Target, a resolvase/invertase-type recombinase catalytic domain-containing protein from Nocardia: MTSVQPLAYGYLRSDLLRDRDPNSVEQRLRTAAATLGYALGTIFYEPLPDSGTLPPAFVELVHECRRTEAHTVLTLHGHLSGMSVCCKVLEAILGGHTGATIQEIEPDE

Starting antibody Fv: VH: QITLKESGPTLVKPTQTLTLTCTFSGFSLDNDDVSVSWIRQPPGKALEWLASIWGSDVKYYNPSLKSRLTVTKDTSKNQVVLTMTNMDPVDTATYYCARAYKDILDYWGQGTLVTVSS VL: DIQMTQSPSSLSTSVGDRVTITCRASQDVKTFFAWYQQKPGKAPKLLIYDASKLQSGVASRFSGSGSGTDFTFTISSLQPEDVATYFCQQDNLISITFGQGTKLEIK

Predicted complex (target, then binder):
Amino acid sequence: MTSVQPLAYGYLRSDLLRDRDPNSVEQRLRTAAATLGYALGTIFYEPLPDSGTLPPAFVELVHECRRTEAHTVLTLHGHLSGMSVCCKVLEAILGGHTGATIQEIEPDE
Amino acid sequence: QITLKESGPTLVKPTQTLTLTCTFSGFSLDNDDVSVSWIRQPPGKALEWLASIWGSDVKYYNPSLKSRLTVTKDTSKNQVVLTMTNMDPVDTATYYCARAYKDILDYWGQGTLVTVSS
Amino acid sequence: DIQMTQSPSSLSTSVGDRVTITCRASQDVKTFFAWYQQKPGKAPKLLIYDASKLQSGVASRFSGSGSGTDFTFTISSLQPEDVATYFCQQDNLISITFGQGTKLEIK
Repeated sequence: MTSVQPLAYGYLRSDLLRDRDPNSVEQRLRTAAATLGYALGTIFYEPLPDSGTLPPAFVELVHECRRTEAHTVLTLHGHLSGMSVCCKVLEAILGGHTGATIQEIEPDE
Repeated sequence: QITLKESGPTLVKPTQTLTLTCTFSGFSLDNDDVSVSWIRQPPGKALEWLASIWGSDVKYYNPSLKSRLTVTKDTSKNQVVLTMTNMDPVDTATYYCARAYKDILDYWGQGTLVTVSS
Repeated sequence: DIQMTQSPSSLSTSVGDRVTITCRASQDVKTFFAWYQQKPGKAPKLLIYDASKLQSGVASRFSGSGSGTDFTFTISSLQPEDVATYFCQQDNLISITFGQGTKLEIK
């Protein structure tokens, strides 16, 4: 593959990765991006979910997607859930500000 | 060509519920990157955002007015409906609907003046 | 929520003059910021989005700058048709707030 591929970003909750090899998680996202035809850029790591506010790494992701006109964000199952702002709202915020969509990578068996 | 038009009563009595309809054309409210917002402007005063509804049916309301506002959509009719309860003379304003693309309010209706008086 | 301080509230100046209007947000809004022109009896018209990007069909004498909390709108050389009220607008991803407006007049 010698052509320039469109850019995608990653979004991961750090609190959900505590017992995992970070290199393995990053490689899984890079492999998924390549399979979908994207070059994976920055992975935004959400350090801890905030209560009553937008997650700060998510805000930076929205800004970066708007700046670079990236249209795809990759994440792992469950990484958008369980925060004070529900996942459907987060998806709408990203789509509404950038036109980007979020794709969840299926969990390992 | 993108257009929006507000319709509804121009005179309501205090305590009544206002229902305004925004009818639009030239775009569909079923995309994640498009929303419709309601904004009002009392005569000679600043713009005040009321509510937004996105193609995903996610809704946001001005926190100071949230208990009085409901926004809904009918995508088959290209309509968004705003309901505002317990109207008061201070709610007299021109009410606008506007399209947002990537949250940029780029197309506005002409507005409709709603007067609240006995 | 986020409070907007727009200044000045009114301004009277001459054709050809440089006009500067400022807005300050109470919280960091990055570049999620816009400027509108409103003429009497008309709906607002978008001039600047993303703090500094000129909307299509808007004259190049209009410009915007800033990020975070401090934003500036400039008309490089005032024209007679620029008599209007100007509003800033912020978007914190979940709500929208407008500035109080600046009424611009020609002396």

The site is mostly helical. It has a hydrophobic patch (L54, V59, V62, V89, A92, I93), a polar edge (E60, H63, R66) and a glycine-rich stretch from G95 to T101 that includes H97. Binder residues are marked VH or VL, unmarked residues are the target's, and numbering is sequential along each chain. All structures and binding outcomes here are computed, not measured. Each mutant is built on and compared with the incumbent, the best design so far, which at first is the starting Fv.

VH K102→S + VL Y49→Q replaces a CDR-H3 lysine that lies against H97 and T98 and hydrogen bonds to R66 through its backbone, along with a framework tyrosine that has no stable target contact. In this model, the pair appears to leave the Fv far worse at binding. No reliable pose emerges. Serine may be too short to replace the lysine's packing, but neither substitution is tested alone.

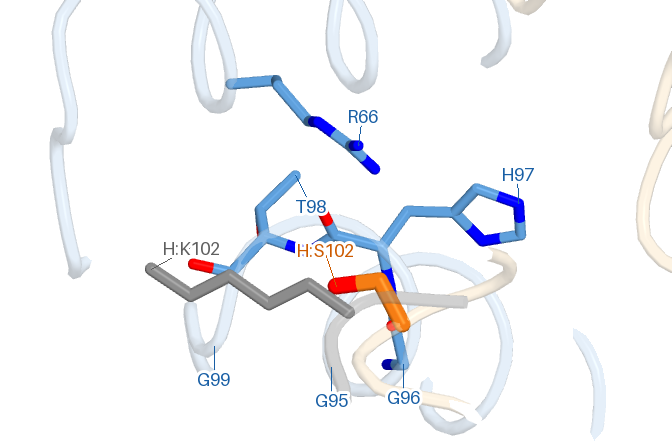
VH K102→S laid onto the incumbent's pose near R66, H97 and T98, with the old side chain gray, the new one orange and target residues blue. Throughout, dashed lines are the polar contacts of just the one model drawn; a bond that most other predictions lack is treated as absent in the text.

VH Y60→L + VL L93→G changes a CDR-H2 tyrosine resting on V89 and I93 and a CDR-L3 leucine nestled among L54, V59, V62, I93 and H97. When both are introduced, the predicted complex is weaker. Its geometry is uncertain, but both substitutions plausibly leave less of the hydrophobic patch covered.

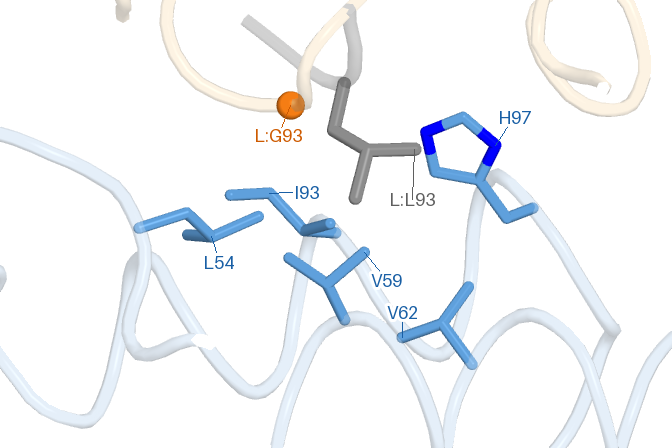
VL L93→G among L54, V59, V62, I93 and H97.

VL Y49→L + VL D91→G alters the framework tyrosine and a CDR-L3 aspartate that touches and hydrogen bonds to H97. From what the model says, this likely diminishes binding. The Fv cannot be placed with confidence. Glycine has no side chain to offer the histidine, which may account for the loss, though the framework change could contribute.

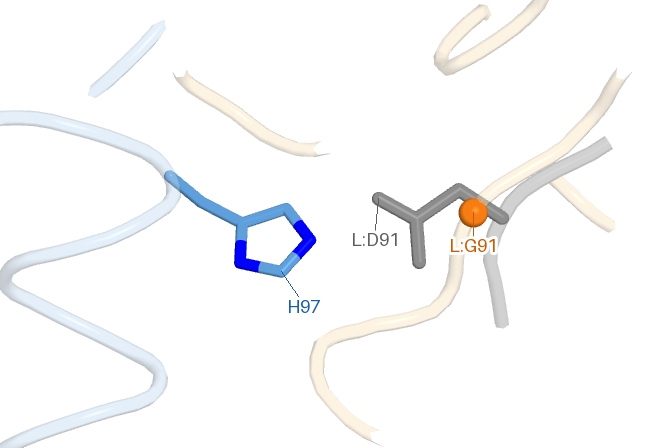
VL D91→G beside H97, laid onto the incumbent's pose.

VH Y60→S + VH K102→W exchanges the tyrosine on V89 and I93 and the lysine on H97 and T98. The change seems to hurt predicted binding badly. There is no dependable structure to inspect, but serine could uncover hydrophobic surface, and a rigid indole may not fit where a flexible lysine does.

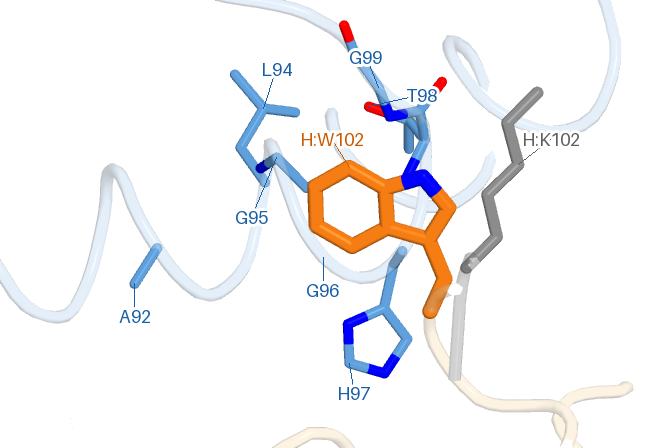
VH K102→W laid onto the incumbent's pose near G95, G96, H97 and T98.

VL L93→E alone puts a carboxylate in place of the leucine surrounded by L54, V59, V62, I93 and H97. If the Fv takes it on, engagement with the target is expected to be severely impaired. The pose is unresolved, and the likely cause is the cost of stripping water from a charge among mostly nonpolar neighbours.

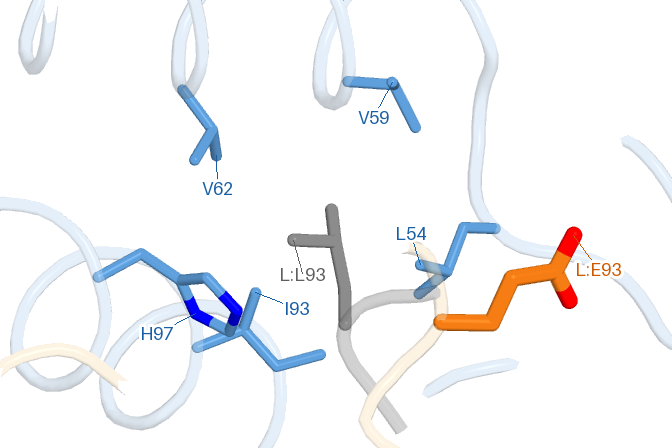
VL L93→E laid onto the incumbent's pose among L54, V59, V62, I93 and H97.

VL L93→V offers the same pocket a smaller hydrophobic residue. In this model, it appears to leave the Fv much worse at binding. No trustworthy pose results. Hydrophobicity alone seems insufficient, perhaps because valine, one carbon shorter, cannot reach across the pocket.

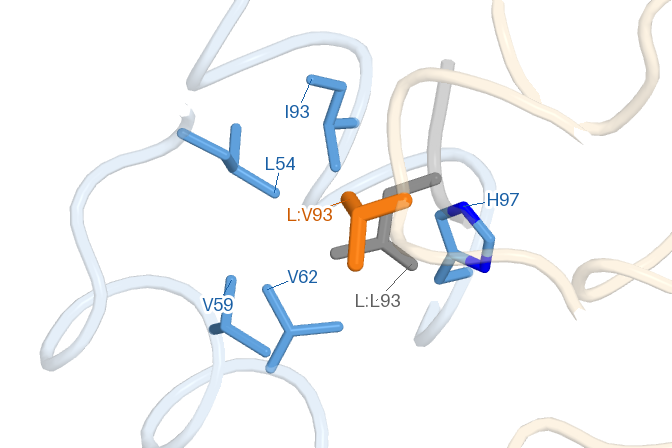
VL L93→V with L54, V59, V62, I93 and H97.

VH I104→Y + VL I94→Y replaces isoleucines that lean on R66 and L54, respectively. With the two tyrosines introduced, the modelled complex is weaker. Their contacts cannot be assigned reliably, though either ring might be too bulky for its position.

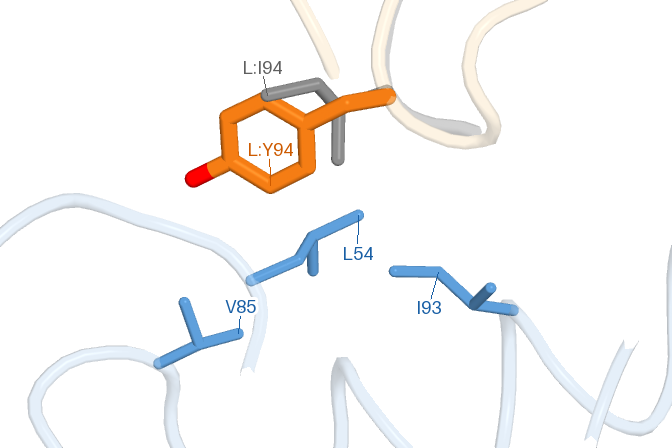
VL I94→Y near L54, V85 and I93.

VH D103→E + VL Y49→T lengthens a CDR-H3 aspartate that hydrogen bonds to H97 and pairs backbone to backbone with G96, and again changes the framework tyrosine. From what the model says, this likely diminishes binding sharply. The binding mode is unclear. A longer acid may crowd the loop against the target, but a framework effect cannot be excluded.

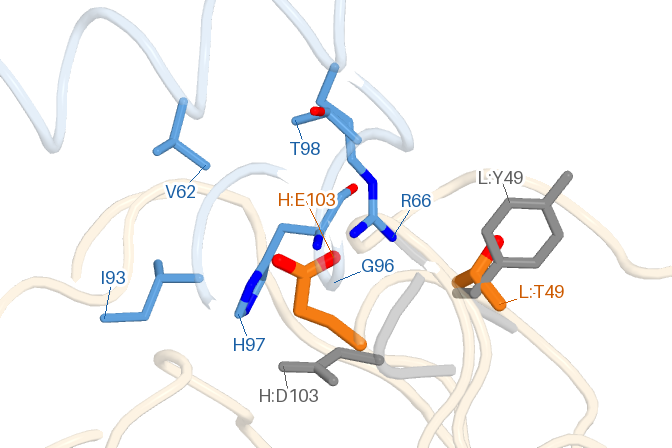
VH D103→E + VL Y49→T laid onto the incumbent's pose near R66, G96 and H97.

VH D32→R changes a CDR-H1 aspartate that touches G95 and shares a backbone hydrogen bond with G96. The substitution seems to help predicted binding greatly, and this mutant becomes the incumbent. Arginine still lies on G95, but extends to T101 and hydrogen bonds to the G99 backbone. Elsewhere, VL T31 gains a hydrogen bond to H63. Glycines leave the main chain accessible, so a long side chain with a hydrogen bond donor probably suits this stretch better than a short acid.

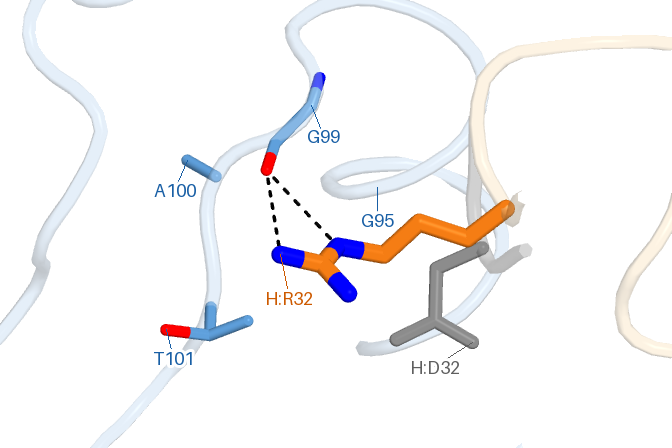
VH D32→R alongside G95, G99, A100 and T101.

VH I104→H + VL L93→F replaces the isoleucine on R66 and the leucine in the hydrophobic pocket. If the Fv takes on both, its engagement is predicted to be greatly impaired. Phenylalanine keeps the leucine's partners, while histidine makes no lasting contact. VH D103 trades its H97 hydrogen bond for a salt bridge with R66, and VH R32 bonds to the A100 backbone, but VH K102 loses its bond to R66 and VL I94 leaves L54. The larger ring may displace its neighbour, although either substitution could be responsible.

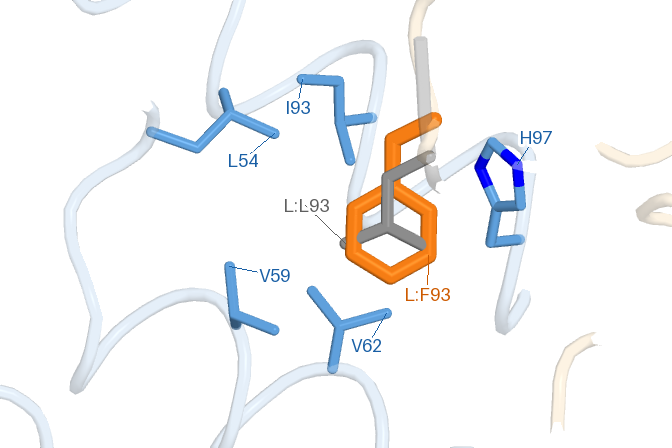
VL L93→F among L54, V59, V62, I93 and H97.

VH K102→Q + VL F32→H changes the lysine on H97 and T98 and a CDR-L1 phenylalanine lying against V62, H63 and R66. When the pair is introduced, the computed complex is far weaker. The Fv shifts, with glutamine resting on R66 and histidine hydrogen bonding to E60 and H63. VH R32 and VH S56 find new contacts, but VH W54 leaves G96, VH V58 leaves A92 and VH D103 loses its bond to H97. The new polar contacts apparently fail to make up for the altered seating.

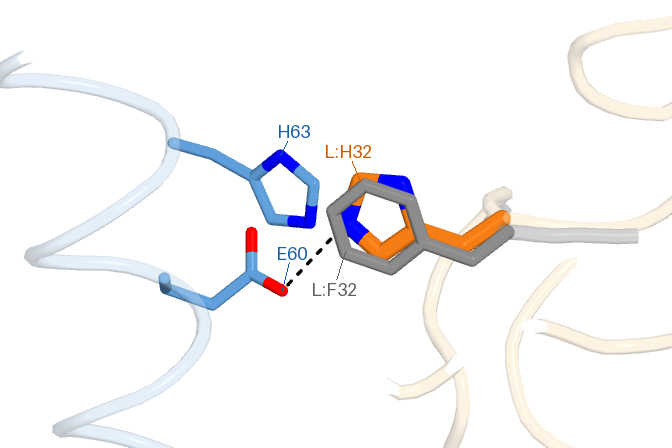
VL F32→H near E60 and H63, with the incumbent laid onto the mutant's pose.

VH D33→A + VH D103→G removes two carboxylates, the first grazing G95, G96 and G99, the second hydrogen bonded to H97. In this model, the pair appears to leave the Fv better at binding, and both substitutions are carried forward. Each new residue only brushes the target, but VH W54 now reaches A92 and I93. Shedding charge and bulk may let the loops settle more closely, though the individual contributions are unknown.

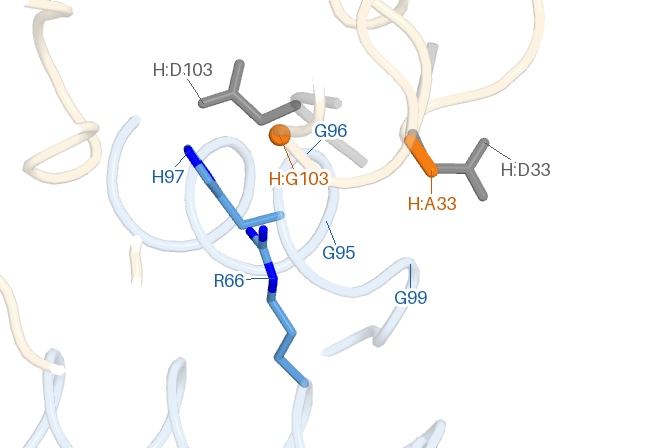
VH D33→A + VH D103→G near R66, G95, G96, H97 and G99.

VH W54→Y + VH G55→S alters the CDR-H2 tryptophan now on A92, I93 and H97 and an adjacent glycine with no consistent target contact. From what the model says, this likely enhances binding, and the mutant takes over as incumbent. Tyrosine covers A92, G96 and H97, while serine stays off the target. VH R32 adds packing against G99 and a backbone bond with G96, and VH V58 meets V89. The smaller ring may fit the helix more snugly, or serine may steady the loop.

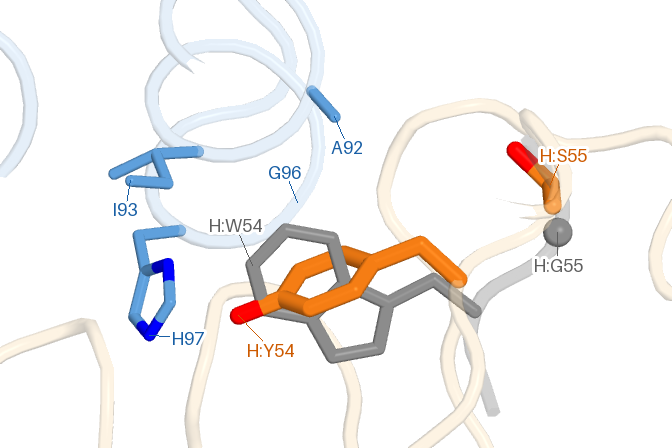
VH W54→Y + VH G55→S beside A92, I93, G96 and H97.

VH R32→Y + VL L93→I swaps the arginine along G95, G99 and T101 and the pocket leucine. The change seems to do essentially nothing to predicted binding, so the incumbent stays. Tyrosine keeps the arginine's packing and its bond to the G99 backbone, though not the one to G96, suggesting that reach and hydrogen bonding matter more than positive charge. Isoleucine retains the pocket contacts and bonds to H97 through its backbone. VH K102 picks up G99, while VL T31 loses its bond to H63.

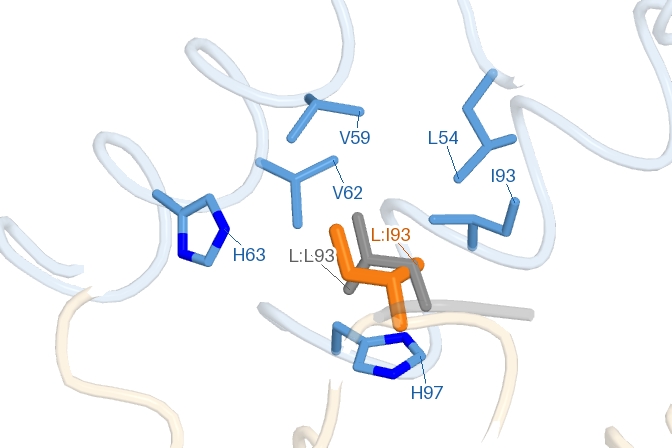
VL L93→I among L54, V59, V62, I93 and H97.

VH A33→Y + VL I94→Y enlarges the alanine that skims G95, G96 and G99 and the isoleucine on L54. If the Fv takes on both, its modelled engagement will likely be heavily impaired. VL Y94 still touches L54 and VH Y33 reaches T98 and G99, but VH R32 loses G95, T101 and its backbone bond with G96. The new CDR-H1 ring may push the arginine aside, although VL I94→Y also appears in an earlier unfavorable pair.

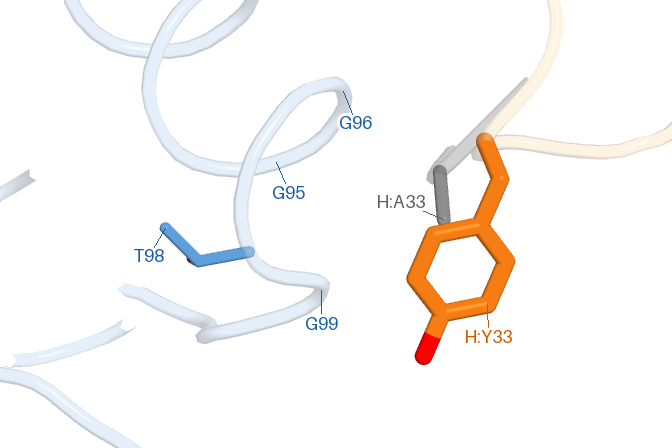
VH A33→Y near G95, G96, T98 and G99.

VL T31→L replaces the CDR-L1 threonine that hydrogen bonds to H63. In this model, it appears to leave the Fv no better or worse at binding, and it is not kept. Leucine rests against R66 and R67, VH I104 gains contact with R66, and VL F32 and VL D91 close on H97. The added packing may offset the lost hydrogen bond.

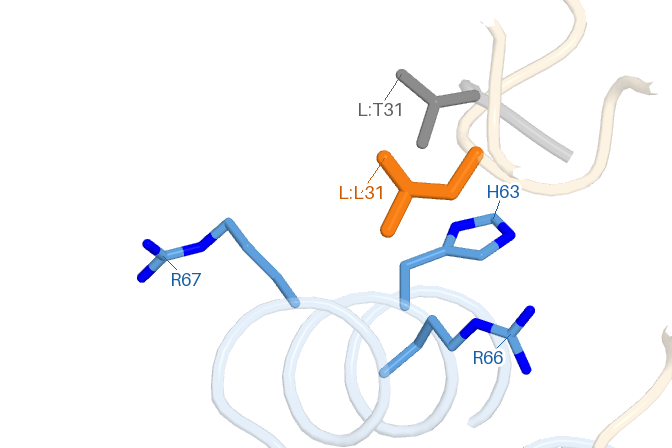
VL T31→L beside H63, R66 and R67.

VL K30→L removes a lysine that forms a salt bridge with E60 and touches H63. When it is introduced, the predicted complex is about as tight as before, and the incumbent stands. Leucine lies against both residues, while VH Y54 loses A92. The salt bridge probably adds little net stability, as is common where water competes for the charges.

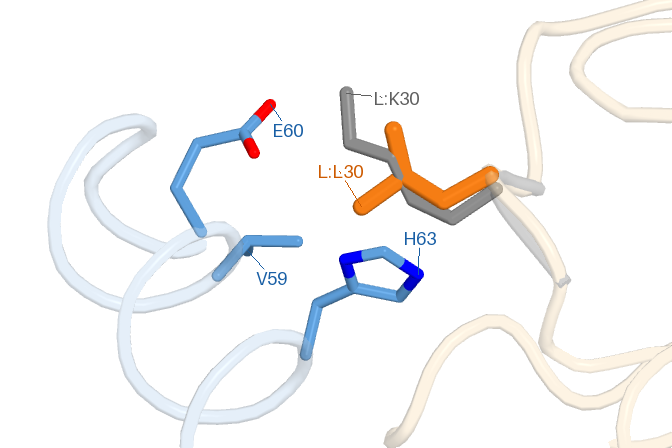
VL K30→L near V59, E60 and H63.

VL T31→S + VL F32→N shrinks the threonine bonded to H63 and the phenylalanine on V62, H63 and R66. From what the model says, this likely has no appreciable effect on binding, and neither substitution is adopted. Serine has no persistent contact, and asparagine only grazes H63 and R66. The contacts do not explain why these losses cost so little.

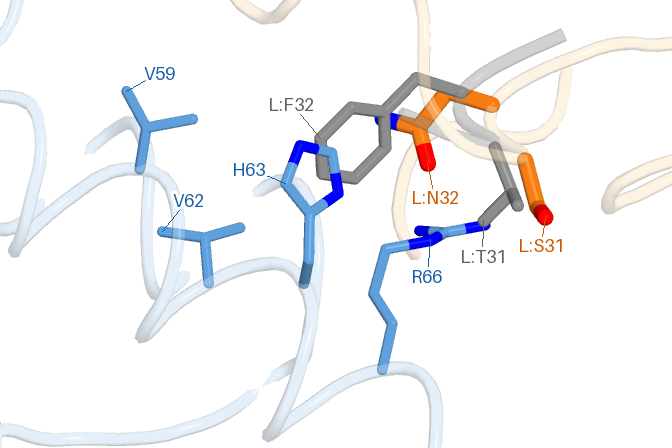
VL T31→S + VL F32→N near V59, V62, H63 and R66.

The best design overall carries VH D32→R + VH D33→A + VH W54→Y + VH G55→S + VH D103→G, with VL unchanged. Its interface is confidently modelled, and it is predicted to bind far better than the starting Fv.

Final sequence: VH: QITLKESGPTLVKPTQTLTLTCTFSGFSLDNRAVSVSWIRQPPGKALEWLASIYSSDVKYYNPSLKSRLTVTKDTSKNQVVLTMTNMDPVDTATYYCARAYKGILDYWGQGTLVTVSS VL: DIQMTQSPSSLSTSVGDRVTITCRASQDVKTFFAWYQQKPGKAPKLLIYDASKLQSGVASRFSGSGSGTDFTFTISSLQPEDVATYFCQQDNLISITFGQGTKLEIK

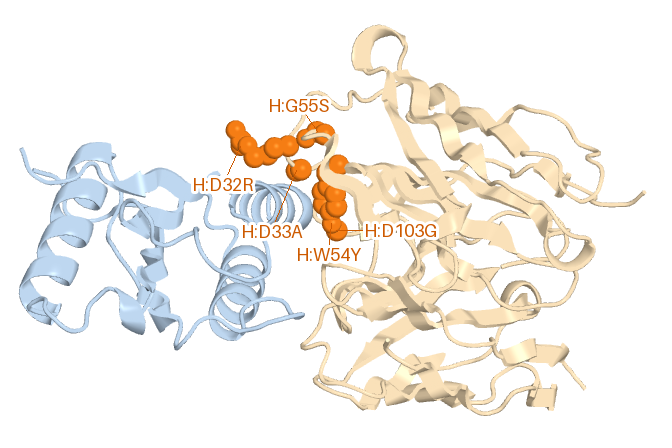
The whole final complex, with the target pale blue, the Fv pale orange and side chains that differ from the start as orange spheres.

The predictions favor a binder that follows the backbone from G95 to T101 while covering the hydrophobic patch. The clearest gain comes from a long hydrogen bond donor at VH 32, with arginine effective alone and tyrosine comparable in a paired mutant. Small, uncharged residues at VH 33 and VH 103 are favored together, as is tyrosine at VH 54 with serine at VH 55. On the patch, VL 93 suits leucine and probably isoleucine. VH Y60, VH K102, VH I104, VL D91 and VL I94 look worth keeping, though only paired substitutions support this. VH V58 on the patch and the VL D50 salt bridge to R66 are present but untested, while VL 30 to 32, at the polar edge, tolerate several changes.

The predictions disfavor an acid or an undersized side chain at VL 93. Less certainly, they also argue against an aromatic ring there, against replacing VH K102, and against added bulk at VH 33, VH 103, VH 104 or VL 94.